The target is 16 kDa phloem protein 1 from *Rhodamnia argentea*, and the binder is an antibody Fv, numbered sequentially along each chain.

Target sequence: MPILMTEGILEVLLVNAEGIQHPHLIWKPTYYLIAECGAHVHRTKISSGKDDKAWWNEKFAFELQPSDFRNSTHLKIRIKKSGFFSQGTFAGETIIYLGGIFSEGLDRGSLEVEPAPYNVVLEDNTYRGQITLGLKFIANVCTNLK

Starting design, the first template: VH: QVQLQESGPGLVAPSQSLSITCTVSGFPLTISEVNWVRQPPGKGLEWLGMIRRSGSTDYNSALKSRLSISKDNSKSQVFLKMNSLHTDDTARYYCARDRHSSLAYWGQGTTLTVSS VL: DIVLTQSPASLSASVGETVTITCRASGNVEFFLAWYQQKQGKSPQLLVYYASKLADGVPSRFSGSGSGTQYSLKINSLQPDDFGSYYCQHDNGDSWTFGGGTKLEIK

In silico complex, binder last:
Amino acid sequence: MPILMTEGILEVLLVNAEGIQHPHLIWKPTYYLIAECGAHVHRTKISSGKDDKAWWNEKFAFELQPSDFRNSTHLKIRIKKSGFFSQGTFAGETIIYLGGIFSEGLDRGSLEVEPAPYNVVLEDNTYRGQITLGLKFIANVCTNLK
Amino acid sequence: QVQLQESGPGLVAPSQSLSITCTVSGFPLTISEVNWVRQPPGKGLEWLGMIRRSGSTDYNSALKSRLSISKDNSKSQVFLKMNSLHTDDTARYYCARDRHSSLAYWGQGTTLTVSS
Amino acid sequence: DIVLTQSPASLSASVGETVTITCRASGNVEFFLAWYQQKQGKSPQLLVYYASKLADGVPSRFSGSGSGTQYSLKINSLQPDDFGSYYCQHDNGDSWTFGGGTKLEIK
């Protein structure tokens, strides 16, 4: 008998973000993200700065139950500043709708969305910059041994 | 059922190296993060480091120069190596599986004694 | 790095009492705060994650609360099986830290 079963896995590949910092920077801030899908939460590592982008190259996952597919159809990502003067302050937000990914992934067994840019809503409600991430949903995952 | 089991040498001399193996079952390492935590006798818990599903690692900054974590996904094993052991490294060593930014599943731990 | 300070370091209480253990963070941990119970000679067991969510199988007489830098674990109607040590923990993304622990003893 399977000892542990998850009904699905949502994998997120967080690549980078750009255009989320103030254009007249005196310092080079770094960032972390808080990702939420229903009751599931993840805090990412702190980004590294290169080529005017914030980089993570971080893959993480949520182990989902059937109720998540019905009730938790959004991936909400909040971008927070990390740094001496700005630790934890809001930098931006994006919301990714998961309904289609879940429904098609359940039908096909899995669905992978290649990394793509998503627009970021800033605290002043302006629309500047973007976050690049990929998504993969794997349905009906059984973690049984061997 | 999710299980983690640590195995190590038990007793090691100072200045030598430690190798501990965490054998996991009930979940594949390709979808999970594993953390190492130690507890000296009569003391609290100390985080040592982690290995992510991708194989990337992070370590306790105070111990980073002496630690190495690796894994073999096909053998369902995670490895902790610690160099230049001191008697202060005497502790019970645990591996634990991360879920929701917390350690939902723990091994029973293995005791390491560092003594001449 | 975030430092977690637990209080009290030790606490005596009787079966049936309600106790509260606190964990103060050196910076805003944004609900990424978990609580563990460790009985003598055993591995730690997860009680609460994300500040207030109960882990599977944990009795509802346990509850977590807090925000920002101040968090608490409350245990209603202490049972004999509740005595042991309690730890808080924070996940900062690329580093994890534990509080110093609180030992809960039978009075």

Every structure and every binding outcome described here is the output of a model, not a laboratory measurement.

### VH S101D and VL K53L

The first design combined VH S101D, in CDR-H3, with VL K53L, in CDR-L2. Its predicted binding was reduced, so the template was kept. In the template, VH Ser101 made only marginal contact with target Val41, His42 and Arg43, and VL Lys53 sat at the edge of target Ala39. Neither replacement was placed reliably by the model. An acid near Arg43 might have been expected to help, so the contacts do not explain the loss, nor do they show which mutation caused it.

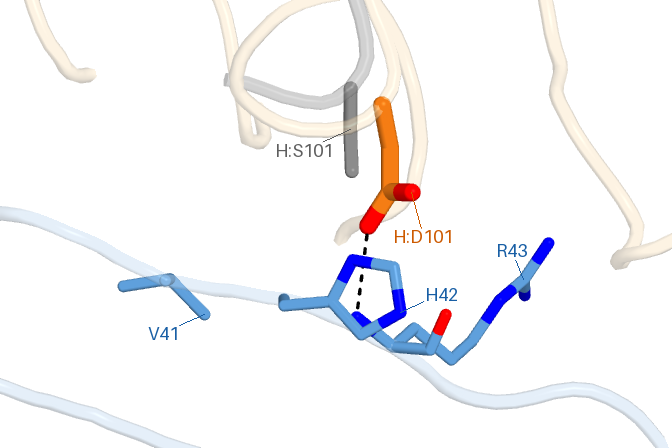
Close-up of VH S101D, with the old side chain in gray, the new one in orange and target residues Val41, His42 and Arg43 in blue. The close-ups each come from a single predicted structure, whose polar contacts are dashed; only those that persist from model to model count as bonds in the text.

### VL E30G

This design changed one CDR-L1 residue, VL E30G. It was predicted to bind more weakly than the template, which stayed in place. VL Glu30 had hydrogen-bonded to target Tyr32, rested against its ring, and formed salt bridges with target Arg43 and Lys80. Glycine has no side chain to do any of this, and its own position was not modelled with confidence. The likely reason is the loss of a negative charge facing two basic residues.

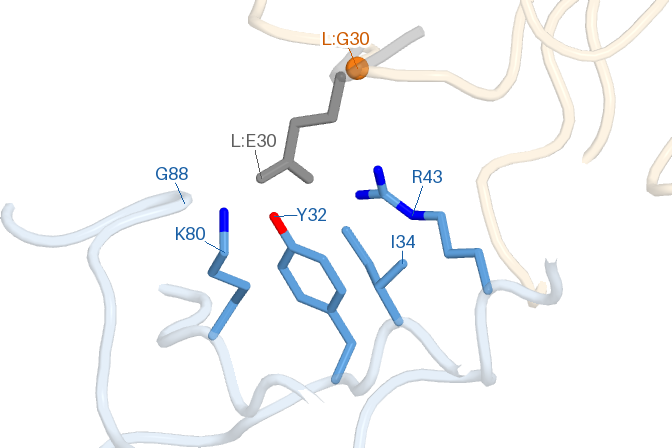
Close-up of VL E30G, laid onto the earlier design's pose, with target residues Tyr32, Ile34, Arg43, Lys80 and Gly88.

### VH H100K and VL N92D

Here VH H100K, in CDR-H3, was paired with VL N92D, in CDR-L3. Predicted binding was unchanged, and neither mutation was carried forward. VH His100 had packed against target His40; Lys100 kept only a slight contact there. VL Asn92 had hydrogen-bonded to target Arg43, whereas Asp92 reached that arginine through its own backbone. Nearby, the side chain of VL Asp94 gained a hydrogen bond to the backbone of target Ile46. That gain may have offset the thinner contact at His40.

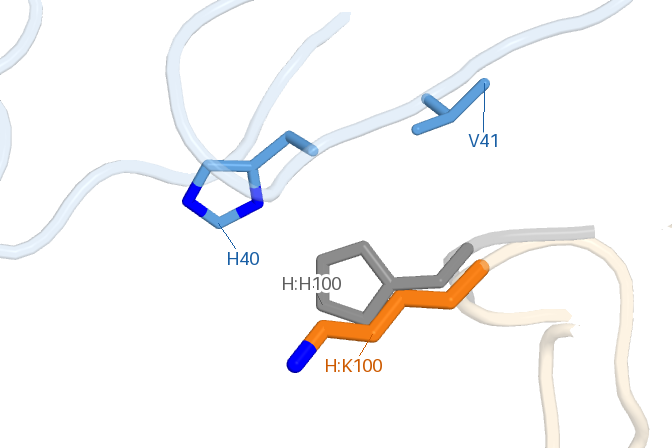
Close-up of VH H100K, with target residues His40 and Val41.

### VL Y49L and VL G93E

Two light-chain mutations were made together: Y49L in the framework and G93E in CDR-L3. The modelled interface deteriorated, and the template was retained. VL Tyr49 had touched target Ala39 only lightly, and VL Gly93 had lain at the fringe of target Arg43, Thr44 and Lys45. Neither new side chain had a dependable predicted position. By charge alone, glutamate should suit a patch containing Arg43 and Lys45, so the contacts leave this result unexplained.

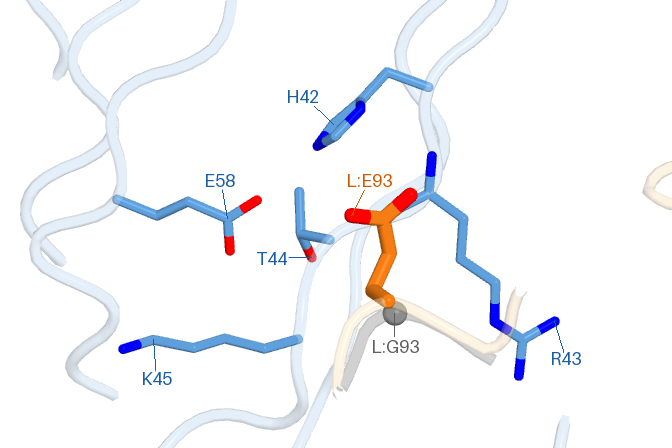
Close-up of VL G93E, laid onto the earlier design's pose, with target residues His42, Arg43, Thr44, Lys45 and Glu58.

### VH I31V and VL Y49L

VL Y49L appeared again, this time with VH I31V in CDR-H1. The design was expected to be a weaker binder, and the template did not change. VH Ile31 had packed against target Ile9, one nonpolar side chain on another; Val31 was not confidently placed. Valine is smaller and may fill that contact less well. However, Y49L was also present in the previous design, so the loss cannot be assigned to either mutation.

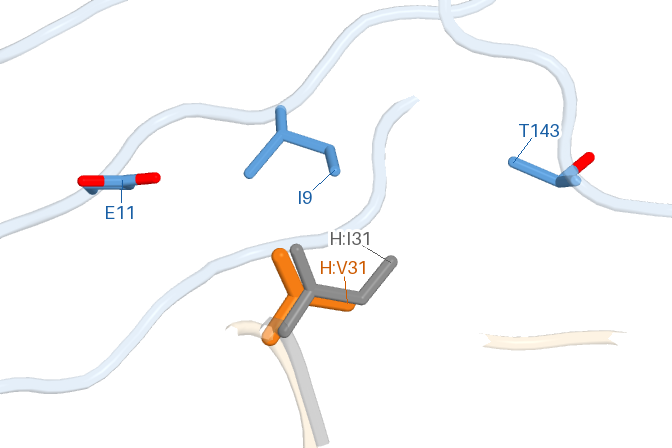
Close-up of VH I31V, with target residues Ile9, Glu11 and Thr143.

### VL F32P

The single mutation VL F32P replaced an aromatic residue in CDR-L1. Predicted binding was reduced, and Phe32 stayed in the template. Its ring had covered target Ile34, Val41, His42 and Arg43, a broad footprint for one side chain. Proline was given no reliable pose. Being smaller and not aromatic, it probably cannot cover the same surface.

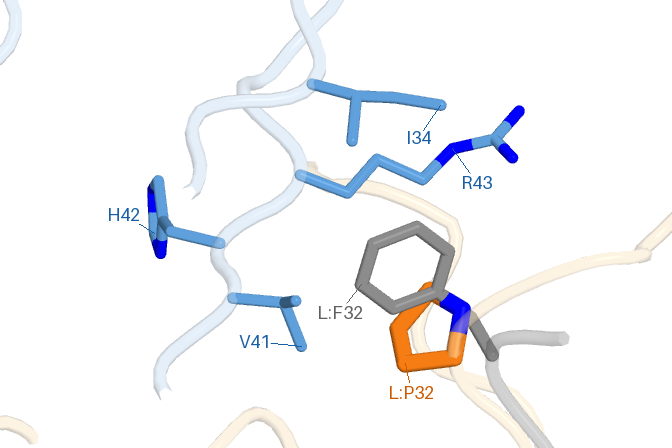
Close-up of VL F32P, laid onto the earlier design's pose, with target residues Ile34, Val41, His42 and Arg43.

### VL D94E and VL W96I

Both mutations in this design, VL D94E and VL W96I, lie in CDR-L3. The modelled interface improved, and both were carried into a new template. VL Asp94 had packed on target Lys45 alone. Glu94 packed on Lys45 and Ile46, and its side chain hydrogen-bonded to the backbone of Ile46. Residue 96 had no steady target contact before or after. VL Asn92 now met target Arg43 through its backbone. Glutamate keeps the negative charge beside Lys45 and is longer, which may account for the gain, although W96I was not tested separately.

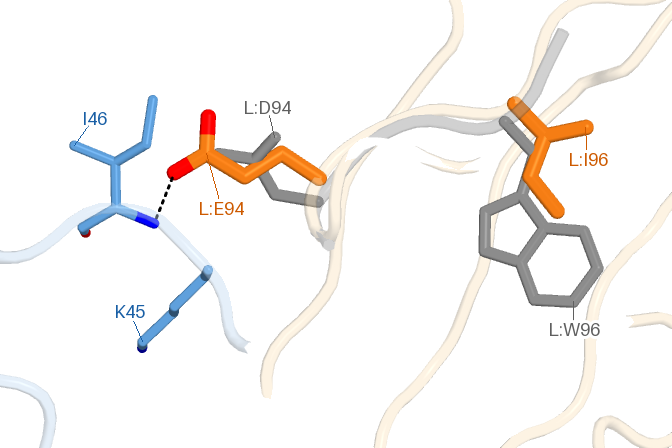
Close-up of VL D94E and W96I, with target residues Lys45 and Ile46.

### VH R99K and VH S101M

Next came two CDR-H3 mutations, VH R99K and VH S101M. This design was predicted to bind more tightly, and it became the template with both changes. The side chain of VH Ser101 had hydrogen-bonded to the backbone of target Arg43; Met101 instead packed on His42 and Arg43. At position 99, arginine had lightly touched target His40 and Glu63, and lysine kept only the Glu63 contact. VL Tyr50 lost a hydrogen bond to target Arg78. The larger, nonpolar methionine probably buries more surface than serine, but the pair was judged as a whole.

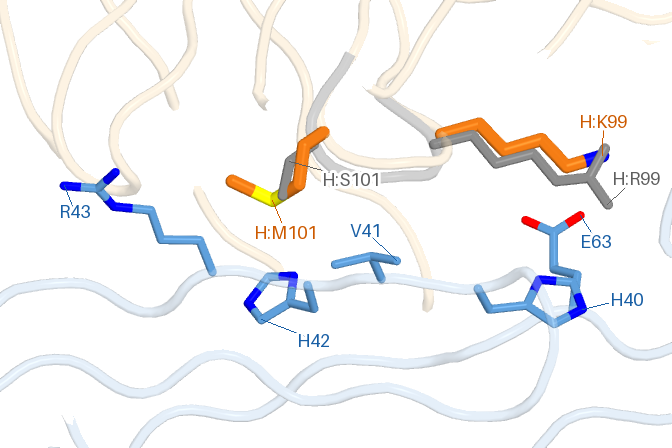
Close-up of VH S101M and R99K, with target residues His40, Val41, His42, Arg43 and Glu63.

### VH H100D

VH H100D returned to the CDR-H3 position tried earlier as lysine. Predicted binding was improved, and Asp100 entered the template. VH His100 had only packed on target His40. Asp100 packed there too, hydrogen-bonded to His40, and used its side chain to hydrogen-bond to the backbone of target Val41. VL Lys53 also came to rest against target Ala39. Since this was a single mutation, the gain belongs to it, and the added polar contacts are the likely cause.

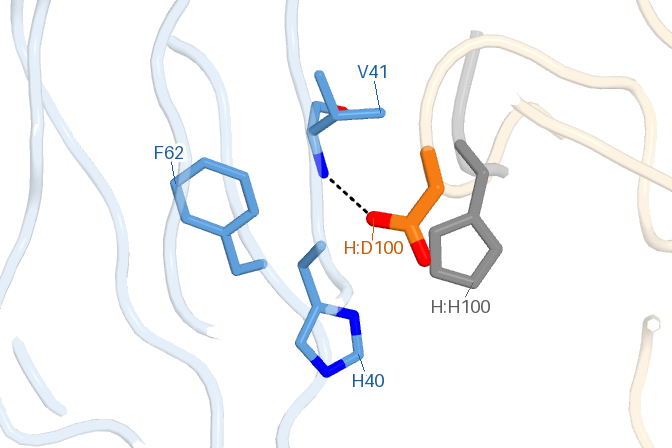
Close-up of VH H100D, with target residues His40, Val41 and Phe62.

### VL D91W and VL G93H

Two larger side chains were introduced in CDR-L3, VL D91W and VL G93H. The design was predicted to bind about as well as the template, which was kept. VL Asp91 had brushed target Arg43, while Trp91 had no steady contact. His93 packed on target His42 and Thr44, where glycine had made only marginal contact. Against that, VL Asn92 lost its backbone hydrogen bond to Arg43 and VL Glu94 its packing on Lys45. The new contacts seem to have been paid for by their neighbors.

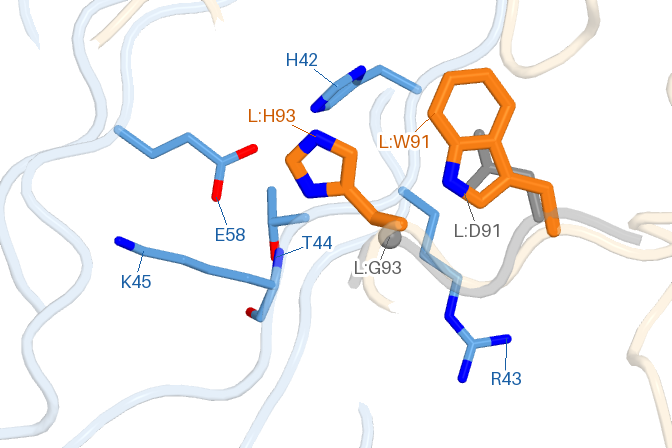
Close-up of VL G93H and D91W, with target residues His42, Arg43, Thr44, Lys45 and Glu58.

### VH D100N

VH D100N exchanged the acid for its neutral amide, nearly the same in size. The design was expected to be a weaker binder, and Asp100 was retained. Asn100 still hydrogen-bonded to the backbone of target Val41, but its hydrogen bond to target His40 and its packing there were gone. VH Lys99 also lost its packing on target Glu63. With size almost constant, the missing negative charge is the likeliest reason.

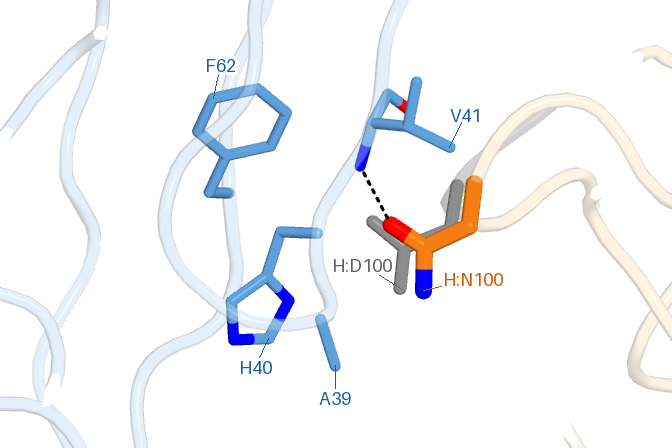
Close-up of VH D100N, with target residues Ala39, His40, Val41 and Phe62.

### VL V29P

VL V29P altered a CDR-L1 residue at the margin of the interface. Predicted binding was unchanged, and Val29 stayed. Valine and proline each made only a slight contact with target Arg43. A side chain that contributes so little probably has little to lose.

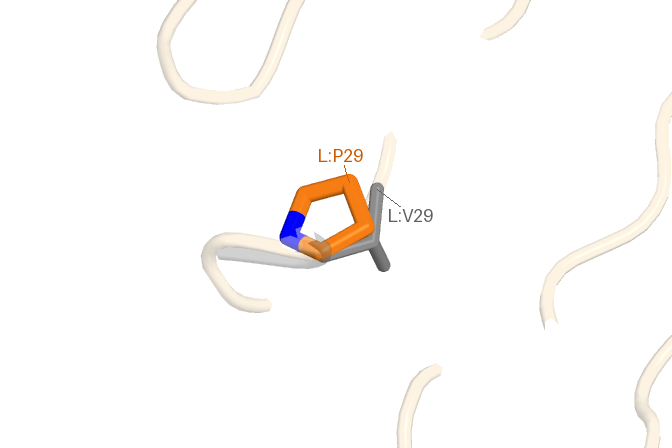
Close-up of VL V29P, where no target residue is close enough to be drawn.

### VH D100S and VL Y50F

This design joined VH D100S, in CDR-H3, to VL Y50F, in CDR-L2. It was predicted to bind far more weakly, and the template was left as it was. Ser100 hydrogen-bonded to the backbone of target Val41 and packed on that residue, but lost all contact with His40, much as Asn100 had. Phe50 still packed on Val41, as tyrosine had. Elsewhere, VH Ile31 packed on target Glu63 and VH Arg53 formed a salt bridge with target Glu11, while VH Lys99 lost its packing on Glu63 and VL Glu94 its contacts with Lys45 and Ile46. Loss of the acid at position 100 probably contributed, but the share due to Y50F is unknown.

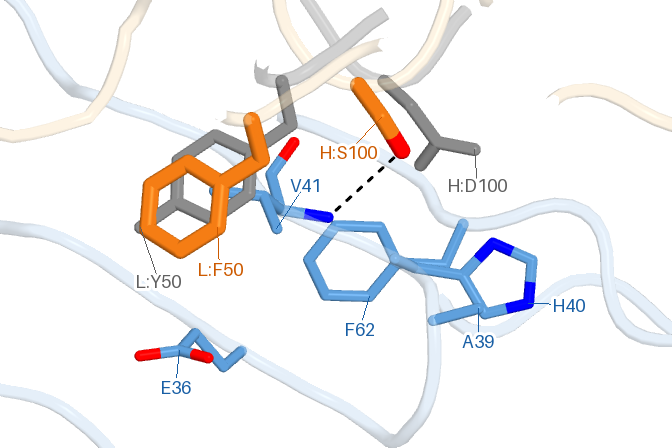
Close-up of VH D100S and VL Y50F, with target residues Glu36, Ala39, His40, Val41 and Phe62.

### VH E33D and VH R97H

VH E33D, in CDR-H1, was combined with VH R97H, in CDR-H3. Predicted binding showed no real change, and the template kept both original residues. VH Glu33 had touched target His42 lightly; Asp33 had no steady contact. VH Arg97 had formed a salt bridge with target Glu63, which His97 replaced with a hydrogen bond. VL Phe32 gained packing on His42. The retained polar link to Glu63 may explain why so little changed.

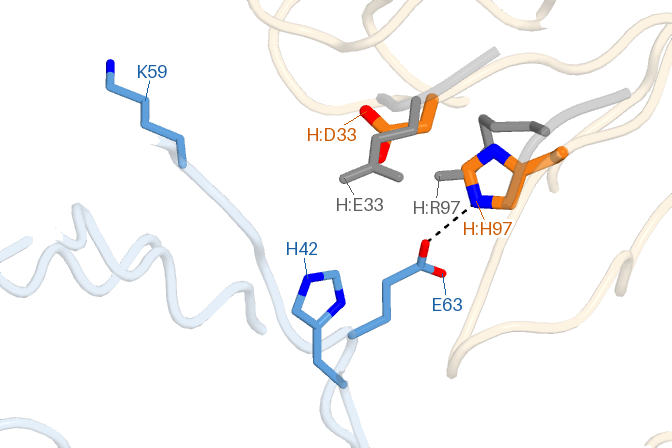
Close-up of VH R97H and E33D, with target residues His42, Lys59 and Glu63.

### VH R52Y and VL D91G

VH R52Y, in CDR-H2, was tested with VL D91G, in CDR-L3. The modelled interface deteriorated, and neither mutation was adopted. VH Arg52 had packed on target Lys45 despite their like charges. Tyr52 packed there without that charge conflict, yet the binder's pose shifted and VL Glu94 lost its hydrogen bond to the Ile46 backbone. VL Gly91 lost the slight contact Asp91 had made with Arg43. The contacts do not reveal what set off the shift.

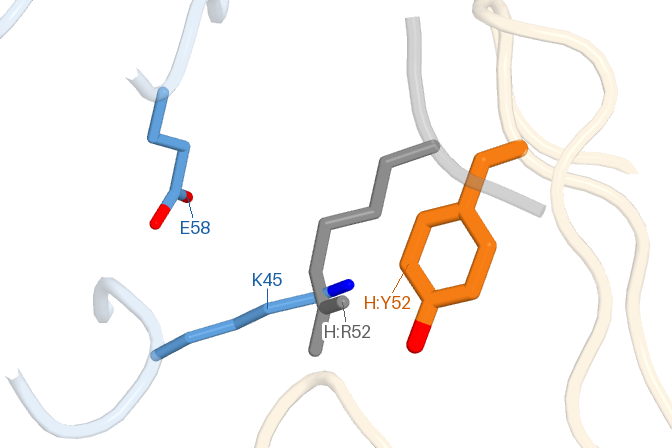
Close-up of VH R52Y, with target residues Lys45 and Glu58.

### VH R53L and VL F31I

VH R53L, in CDR-H2, was paired with VL F31I, in CDR-L1. Predicted binding was improved, and both mutations joined the template. VH Arg53 had packed on target Phe60 and Ala61; Leu53 covered those and Lys59. VL Phe31 had no steady contact, whereas Ile31 packed on target Val41. VL Tyr50 gained packing on His40 and a side-chain hydrogen bond to the Val41 backbone. In exchange, VH Asp100 lost its own bond to that backbone and its packing on His40, and VL Glu30 its packing on Tyr32. Nonpolar side chains probably suit Phe60, Ala61 and Val41 better, though the two contributions were not separated.

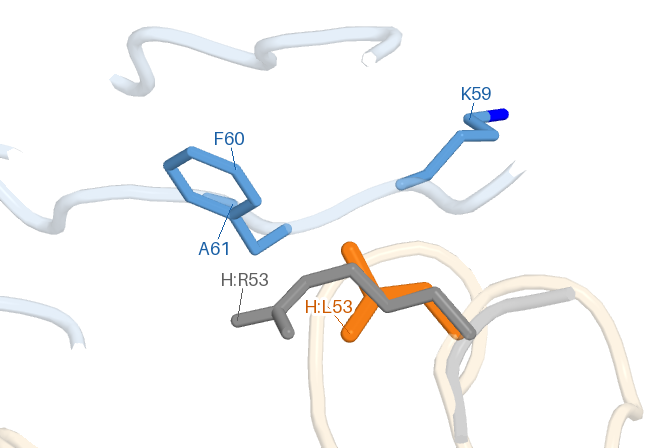
Close-up of VH R53L, with target residues Lys59, Phe60 and Ala61.

### VL F32D and VL G93D

Two acids were introduced on the light chain, VL F32D and VL G93D. The design was predicted to bind more weakly, and the template stood. Asp32 formed a salt bridge with target Arg43 but gave up the packing of Phe32 on Ile34 and Val41. Asp93 hydrogen-bonded to His42 and to the Lys45 backbone, and packed on Thr44 and Lys45. Meanwhile VL Glu30 lost its salt bridge with Arg43, VL Asn92 its backbone hydrogen bond there, and VH Leu53 its packing on Ala61. An acid is probably a poor substitute for an aromatic ring facing nonpolar residues.

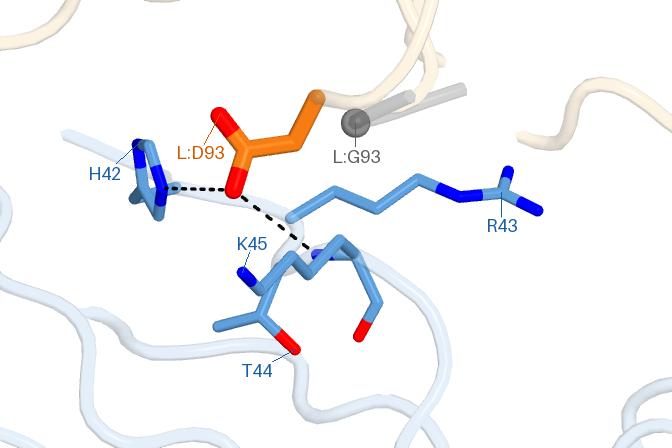
Close-up of VL G93D, with target residues His42, Arg43, Thr44 and Lys45.

### The best design and what the target favors

The best design overall was the one that introduced VH R53L and VL F31I. It also carries VH R99K, H100D and S101M and VL D94E and W96I, and is predicted to bind far more tightly than the starting design.

Final design: VH: QVQLQESGPGLVAPSQSLSITCTVSGFPLTISEVNWVRQPPGKGLEWLGMIRLSGSTDYNSALKSRLSISKDNSKSQVFLKMNSLHTDDTARYYCARDKDMSLAYWGQGTTLTVSS VL: DIVLTQSPASLSASVGETVTITCRASGNVEIFLAWYQQKQGKSPQLLVYYASKLADGVPSRFSGSGSGTQYSLKINSLQPDDFGSYYCQHDNGESITFGGGTKLEIK

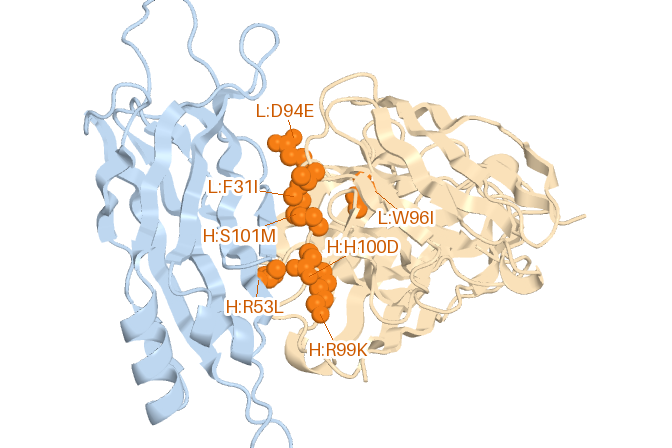
The whole final complex, with the target in pale blue, the binder in pale orange, and the side chains that differ from the start as orange spheres.

The predictions favor matching charge on the basic side of this site. VL position 30 needs an acid for target Arg43 and Lys80, and glycine there was costly. At VL 94, glutamate is favored for reaching Lys45 and Ile46, with the caveat that it arrived alongside W96I. VH position 100 also calls for an acid: aspartate beat histidine and asparagine in single changes, and serine fared badly in a pair. Across from target Glu63, basic residues at VH 97 and 99 fit, and histidine at 97 appeared tolerable.

The nonpolar parts of the site favor nonpolar or aromatic side chains. VL position 32 should remain phenylalanine; proline alone was worse, as was a pair containing aspartate. Leucine at VH 53, isoleucine at VL 31 and methionine at VH 101 all came in with improved pairs, so their separate value is less certain. VH Ile31 lies against target Ile9 and is sensibly kept, though the valine result was confounded.

What to avoid is trading these central contacts for new ones at the edge. At VL 93, no substitution for glycine came with a gain, even when it added contacts, and both acids there were in weaker pairs. VL Y49L was in two weaker pairs and is best avoided, while VL 29 appears to matter little.